# Shaping a nanobody against a Bacillus DUF1934 protein

The target is a DUF1934 domain-containing protein from Bacillus, possibly just one domain of it. The site is mostly β-strand, mixing hydrophobic and polar side chains, with loop residues alongside. The binder is a 113-residue nanobody.

Target sequence: MMKNGVPVQIHVHNVIQQGDDQNVIEFWTTGYYSTKDGATYIQYEEEHDFGHVKSLLKWTENELYIMRSGAVKMRQRFIEQQQTISNYETQYGTFRLATLTKSLGISTNQTDNRGTLKVHYDLNIGEEKHVHTLTIEYKEEQS

Starting nanobody: QVQLVESGGGLVQPGRSLRLSCAASGYDIGGGHLAWYRQAPGKQRELVASIDYMLLKKYADSVKGRFTISRDNGKNTVYLQMNSLKPEDTAVYYCNVKAEKYWGQGTQVTVSS

Co-folded model of the target and the binder:
């Protein structure tokens, strides 16, 4: 059960290379930041025309999880220089994802409740490979 | 008002290629799920190919390796490239967005010798 945390502004920027095609997914949202038992958590929610998605990021110094629930379901684990396997459930069926994390950079400032996560990874789905450069920035909302 | 207009269908011989287009208006395809379905006479509509909002692609087993779904956000258009067409690919092909809420009128693809 996730607790309420510090309100944060969140910026998500993901550059996705698929063969010769490049796509950028970028958005700003708000959510909550918290820490527990040596791990840091960011939670936010998205309303899409296909449904509501709740996203939870959990990380330690050497590991990141991205978990989504609601209109989709996913638990993706990132460990630098390792491949991990996860399932991603959608209205179209389930994908078996193979994630190879090439680099995982975490830069945080707990005094200001802000930070940057950078993840460079390969995502293999069947015979397709997607190359991701994901940057997530958060900072405490000013009241 | 959301409107989807499919085009590019036709009559072709087995082994040939067609490219279907679905032009969307009133709906921005850049943030949503996109899909192509088909329906042969007397059969239920079946998913052929999809791109989800995270850009992951899924294909029906019967078309893997032969069909490719793609999109062009600048033209607000979804494509289906159909290579090595077979008689069993004969169907009306429909573009679909927003979790099966919006459908086009469909475009007929007929593959026969």
């Amino acid at each position: 059960m996730m607790k309420n945390g510090v309100p944060v502004q969140i910026h998500v920027h993901n550059v996705i290379q698929q063969g010769d095609d490049q796509n950028v997914i970028e958005f700003w949202t708000t959510g909550y930041y918290s820490t527990k038992d040596g791990a840091t958590y960011i939670q936010y929610e998205e309303e899409h025309d296909f449904g509501h998605v709740k996203s939870l990021l959990k990380w330690t110094e050497n590991e990141l999880y991205i978990m989504r629930s609601g209109a989709v379901k996913m638990r993706q684990r990132f460990i630098e220089q390792q491949q991990t396997i996860s399932n991603y459930e959608t209205q179209y069926g389930t994908f078996r994802l193979a994630t190879l994390t090439k680099s995982l950079g975490i830069s945080t400032n707990q005094t200001d409740n802000r930070g940057t996560l950078k993840v460079h990874y390969d995502l293999n789905i069947g015979e397709e490979k997607h190359v991701h450069t994901l940057t997530i920035e958060y900072k405490e909302e000013q009241s | 008002q959301v409107q989807l207009v499919e085009s590019g269908g036709g009559l072709v011989q087995p082994g040939r290629s067609l490219r279907l287009s679905c032009a969307a208006s009133g709906y921005d395809i850049g943030g949503g799920h996109l899909a192509w379905y088909r329906q042969a006479p007397g059969k239920q509509r079946e998913l052929v190919a999809s791109i989800d909002y995270m850009l992951l692609k899924k294909y029906a087993d019967s078309v893997k390796g032969r069909f490719t779904i793609s999109r062009d956000n600048g033209k607000n258009t979804v494509y289906l490239q159909m290579n090595s067409l077979k008689p069993e690919d004969t169907a009306v092909y429909y573009c679909n967005v927003k979790a099966e809420k919006y459908w086009g009128q469909g475009t007929q693809v007929t593959v026969s010798s």

No laboratory measurements back the structures or outcomes here; all are computed predictions. Residues are numbered sequentially along each chain, with no antibody numbering scheme. Each round makes substitutions in the binder and is compared with the parent sequence, the best design so far.

## CDR2 and the target's tyrosines

Does D52N compromise predicted binding? Yes, severely. The binder's D52, in CDR2, hydrogen-bonds to the target's Y88 and rests against it. With asparagine, no reliable pose emerges. The two side chains are similar in size, so the carboxylate itself probably matters.

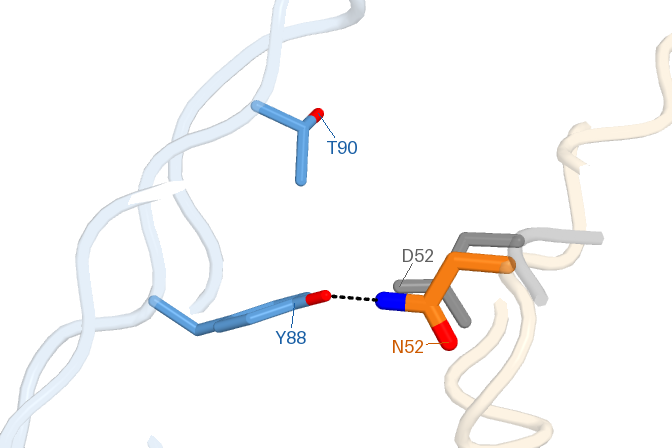
D52N beside the target's Y88 and T90, with the old side chain gray, the new one orange and target residues blue. These views use one predicted model apiece and draw its polar contacts as dashes; the discussion ignores those that don't recur across predictions.

Is S50G a neutral change for modelled binding? No, it's detrimental. The binder's S50 lies against the target's Y92, and glycine leaves the pose uncertain. Removing the side chain may cost that contact or loosen the start of CDR2.

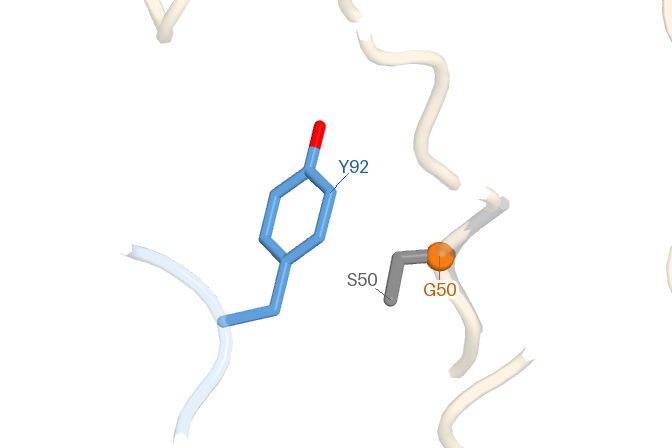
S50G next to the target's Y92.

Y53E, L56M and K58M: keep or toss? Keep; predicted binding improves, and this becomes the parent sequence. The binder's Y53 leaned on the target's H48, F50 and V72. Glutamate instead hydrogen-bonds to H48, touches I25 and makes a backbone hydrogen bond to N23. The binder's M56 retains leucine's hydrophobic partners, Y88, F95 and I125, while M58 adds G93 to lysine's Y92 and F95. New backbone hydrogen bonds elsewhere may help too, but no single substitution can take the credit.

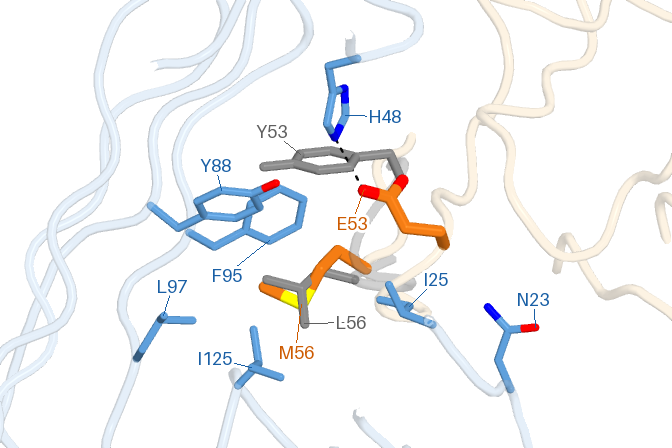
Y53E and L56M among the target's N23, I25, H48, Y88, F95 and I125.

## CDR1, CDR2 and the strand face

Do G30S, G32P and L55A compromise computed binding? Yes, badly. The pose shifts: in CDR1, position 30 trades its backbone bond with the target's N23 for one with E26, and P32 meets the target's F27. In CDR2, A55 still touches the target's I16 and N23, but the binder's H33 loses D49, F50 and Y92. A rigid proline may be redirecting the loop.

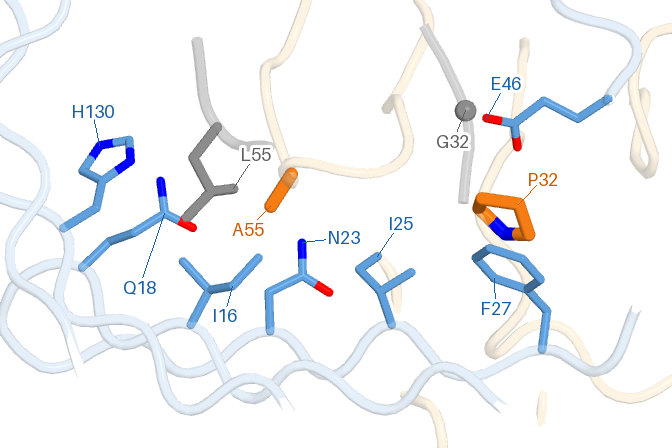
L55A and G32P near the target's I16, N23 and F27.

Are H33Y, E53M, M54W and K98Q neutral as far as predicted binding goes? No, they're detrimental. The binder's M53 and W54 gain nonpolar contacts, including the target's F50. However, position 53 loses its hydrogen bond to the target's H48, positions 33 and 54 lose backbone bonds to D49 and H130, and Q98 in CDR3 cannot keep lysine's salt bridge to D49. The extra packing apparently fails to repay these polar losses.

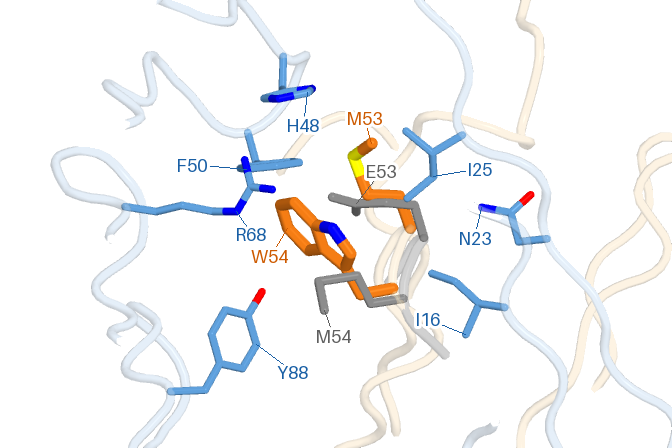
M54W and E53M with the target's I16, I25, H48, F50 and Y88.

Y27W, M54L and K98R: keep or toss? Toss; modelled binding worsens sharply. In CDR1, tryptophan gives up tyrosine's hydrogen bond to the target's D49. Yet the binder's L54 preserves methionine's contacts, and R98 still forms the salt bridge to D49, though with less packing. These modest differences don't explain so large a drop.

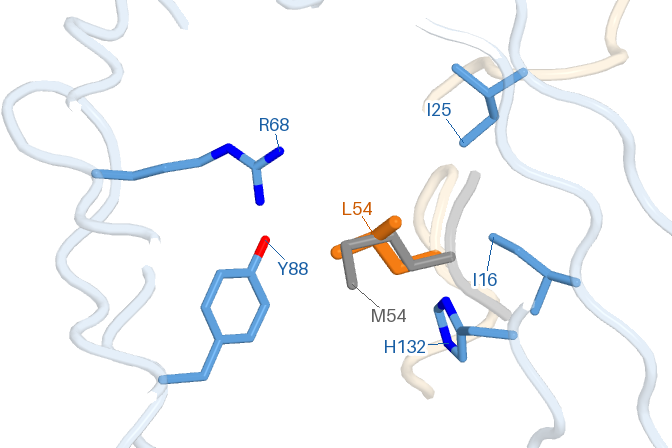
M54L near the target's I16, I25 and Y88.

Does M54R compromise predicted binding? No, it's an improvement, and it joins the parent sequence. Methionine touched the target's I16 and Y88 and made a backbone bond to H130. Arginine keeps I16, its long stem being able to pack like a hydrophobic residue, but loses that bond and brings positive charge near the target's R68. The contacts don't account for the gain.

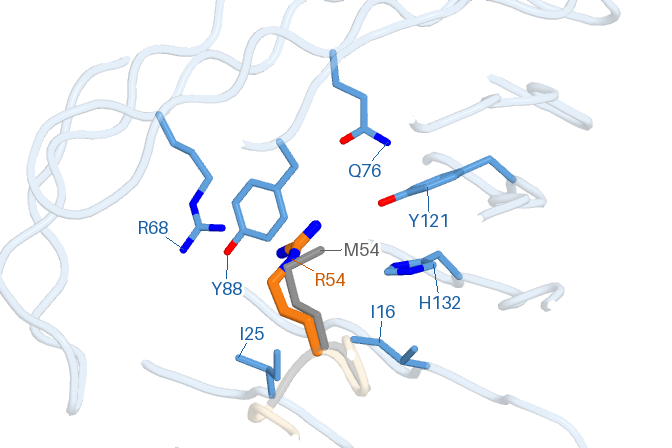
M54R with the target's I16, R68 and Y88.

## CDR3 and the edges of the site

Are G32S, L55Y and A99M neutral for computed binding? No, they're highly detrimental, and no dependable pose results. In the parent sequence, L55 sits against the target's I16, D21 and N23, A99 in CDR3 against D49 and F50, and G32 just grazes D49. All three grow larger, so crowding is plausible.

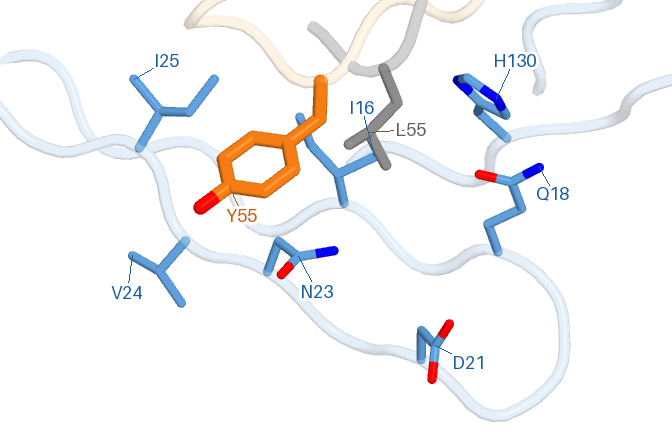
L55Y near the target's I16, D21 and N23.

E100G: keep or toss? Either; predicted binding is about the same, so the parent sequence stays. This CDR3 glutamate only brushes the target's Y92, and glycine makes no lasting contact. The position seems to contribute little.

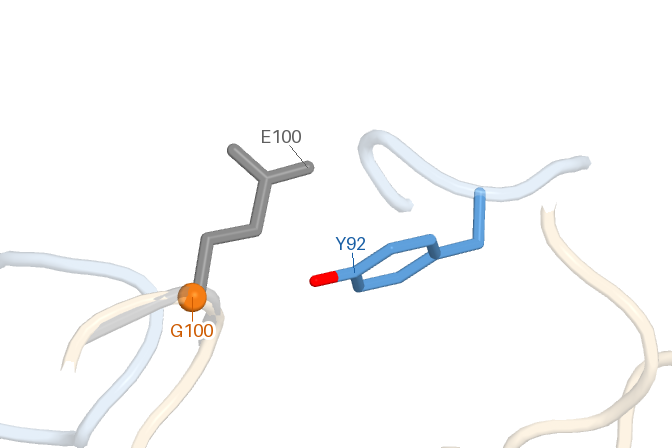
E100G and the target's Y92.

Do D28N, G30S, L34N and M58G compromise modelled binding? No, they improve it, and all four carry forward. In CDR1, positions 28 and 34 have no steady target contact before or after, and S30 keeps the backbone bond to the target's N23. Position 58 gives up the target's Y92, G93 and F95, while the binder's D52 now hydrogen-bonds to Y92 and lies against it. Removing methionine may let that tyrosine settle differently, though the substitutions aren't tested separately.

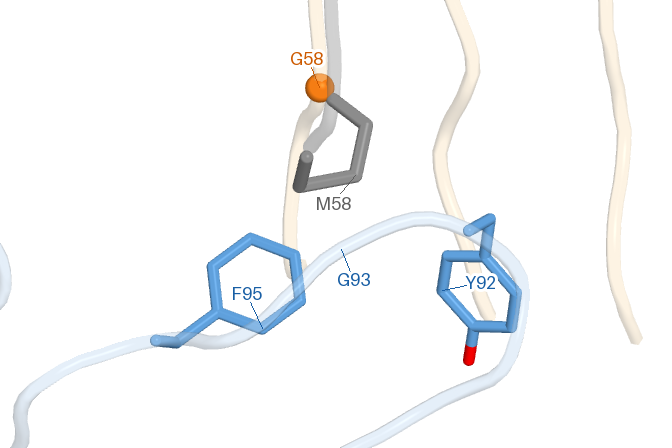
M58G beside the target's Y92, G93 and F95.

## The CDR2 turn and its neighbors

Are Y27V, L55W, M56T and A99L neutral for predicted binding? No, they're very damaging, and the binder finds no convincing pose. Its Y27 was only marginally in contact, but the others were engaged. Threonine is shorter and more polar than M56, a likely mismatch for the target's Y88, F95 and I125, while W55 and L99 add bulk where smaller residues already touched the target.

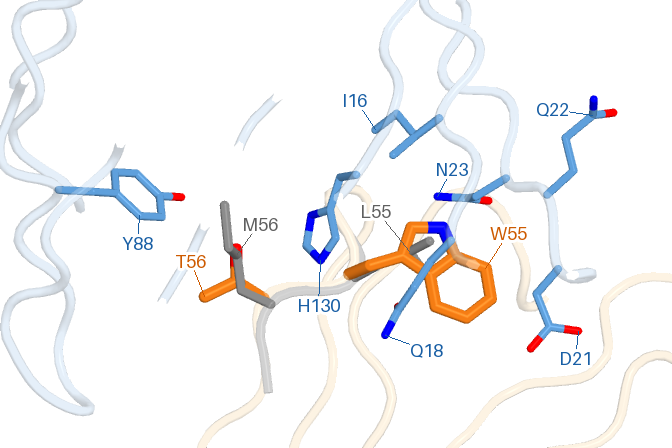
L55W and M56T near the target's I16, N23 and Y88.

S50M, D52S and R54Y: keep or toss? Toss; computed binding falls steeply. The binder's M50 presses on the target's Y92, and Y54 hydrogen-bonds to R68, replacing a like-charge pairing. But S52 loses aspartate's hold on Y92, and the binder's K57 loses its bond to Q18. Losing the carboxylate is a suspect, given the D52N result.

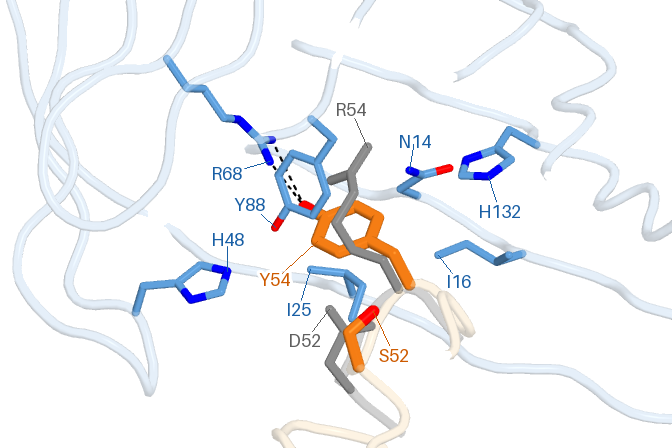
R54Y and D52S with the target's I16, I25, R68 and Y88.

Do H33E, R54T and M56L compromise predicted binding? Yes, heavily. The binder's E33 gains hydrogen bonds to the target's Q91 and Y92 but stops packing against D49 and F50. Its T54 regains the H130 backbone bond while losing Y88, and L56 no longer reaches F95. The binder's D52 also lets go of Y92, and K57 of E128. The new hydrogen bonds seem a poor trade for those losses.

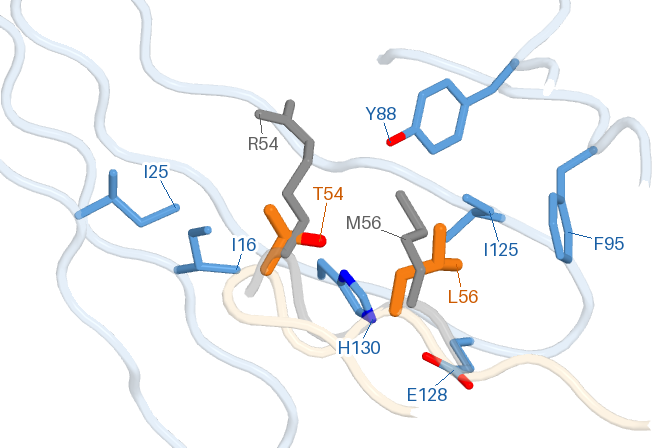
R54T and M56L near the target's I16, Y88, F95, I125 and H130.

Is E53W neutral as far as modelled binding goes? No, it's strongly detrimental. Glutamate linked the target's N23, I25 and H48. Tryptophan spreads across the target's E46, H48, F50, V53, R68 and V72 and hydrogen-bonds to Y88, but the pose shifts, and the binder's S30 and H33 lose their backbone bonds. The big ring probably fits only by displacing CDR1.

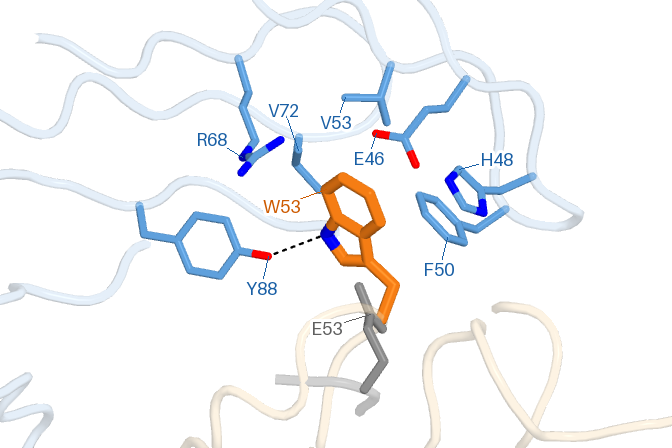
E53W among the target's E46, H48, F50, V53, R68, V72 and Y88.

S30T, G32D, S50L and L55H: keep or toss? Toss; predicted binding is much worse. The binder's L50 reaches the target's Y92 and F95, and H55 hydrogen-bonds to N23 but leaves I16. Its T30 loses the N23 bond, and D32 lands against the target's D49, where like charges may repel. The pose moves, breaking the binder's H33 and D52 hydrogen bonds to D49 and Y92.

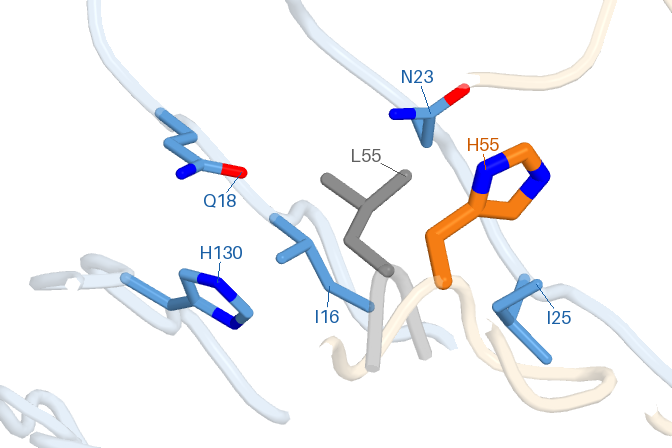
L55H near the target's I16 and N23.

## The whole interface

The best design comes from round ten and is predicted to bind far better than the start, with a confidently modelled interface. It carries D28N, G30S, L34N, Y53E, M54R, L56M and K58G.

Final nanobody: QVQLVESGGGLVQPGRSLRLSCAASGYNISGGHNAWYRQAPGKQRELVASIDERLMKGYADSVKGRFTISRDNGKNTVYLQMNSLKPEDTAVYYCNVKAEKYWGQGTQVTVSS

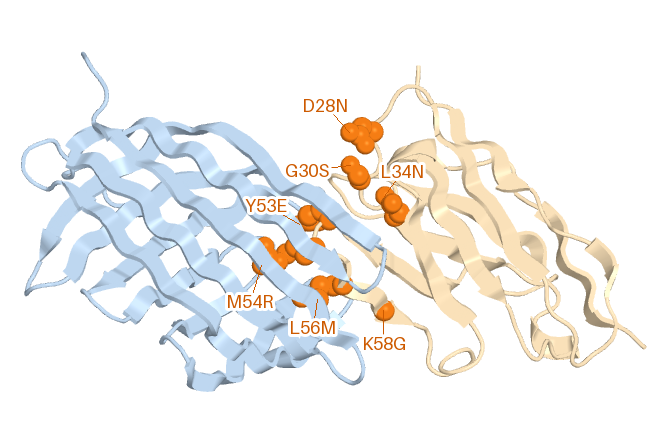
The final complex, with the target pale blue, the binder pale orange and side chains that differ from the start as orange spheres.

The predictions favor an interface centered on the binder's CDR2. Single substitutions support serine over glycine at 50, aspartate at 52 by the target's tyrosines, glutamate over tryptophan at 53 by H48, and arginine over methionine at 54, despite the nearby R68. Grouped substitutions suggest, less firmly, leucine at 55 against the target's I16 and a flexible hydrophobic methionine at 56 against Y88, F95 and I125.

Around that core, the favored design secures the target's N23 with the binder's S30, E53 and framework N73, and the target's Q18 and E128 with K57. The binder's H33, K98 and small A99 cover the target's D49–F50 loop, while positions 58 and 100 can do without side chains.

The predictions discourage losing the carboxylates at binder positions 52 and 53 and, more tentatively, replacing G32 or adding bulk at 50, 55 and 99. Extra contact tends not to pay when it breaks the hydrogen bonds that set the pose.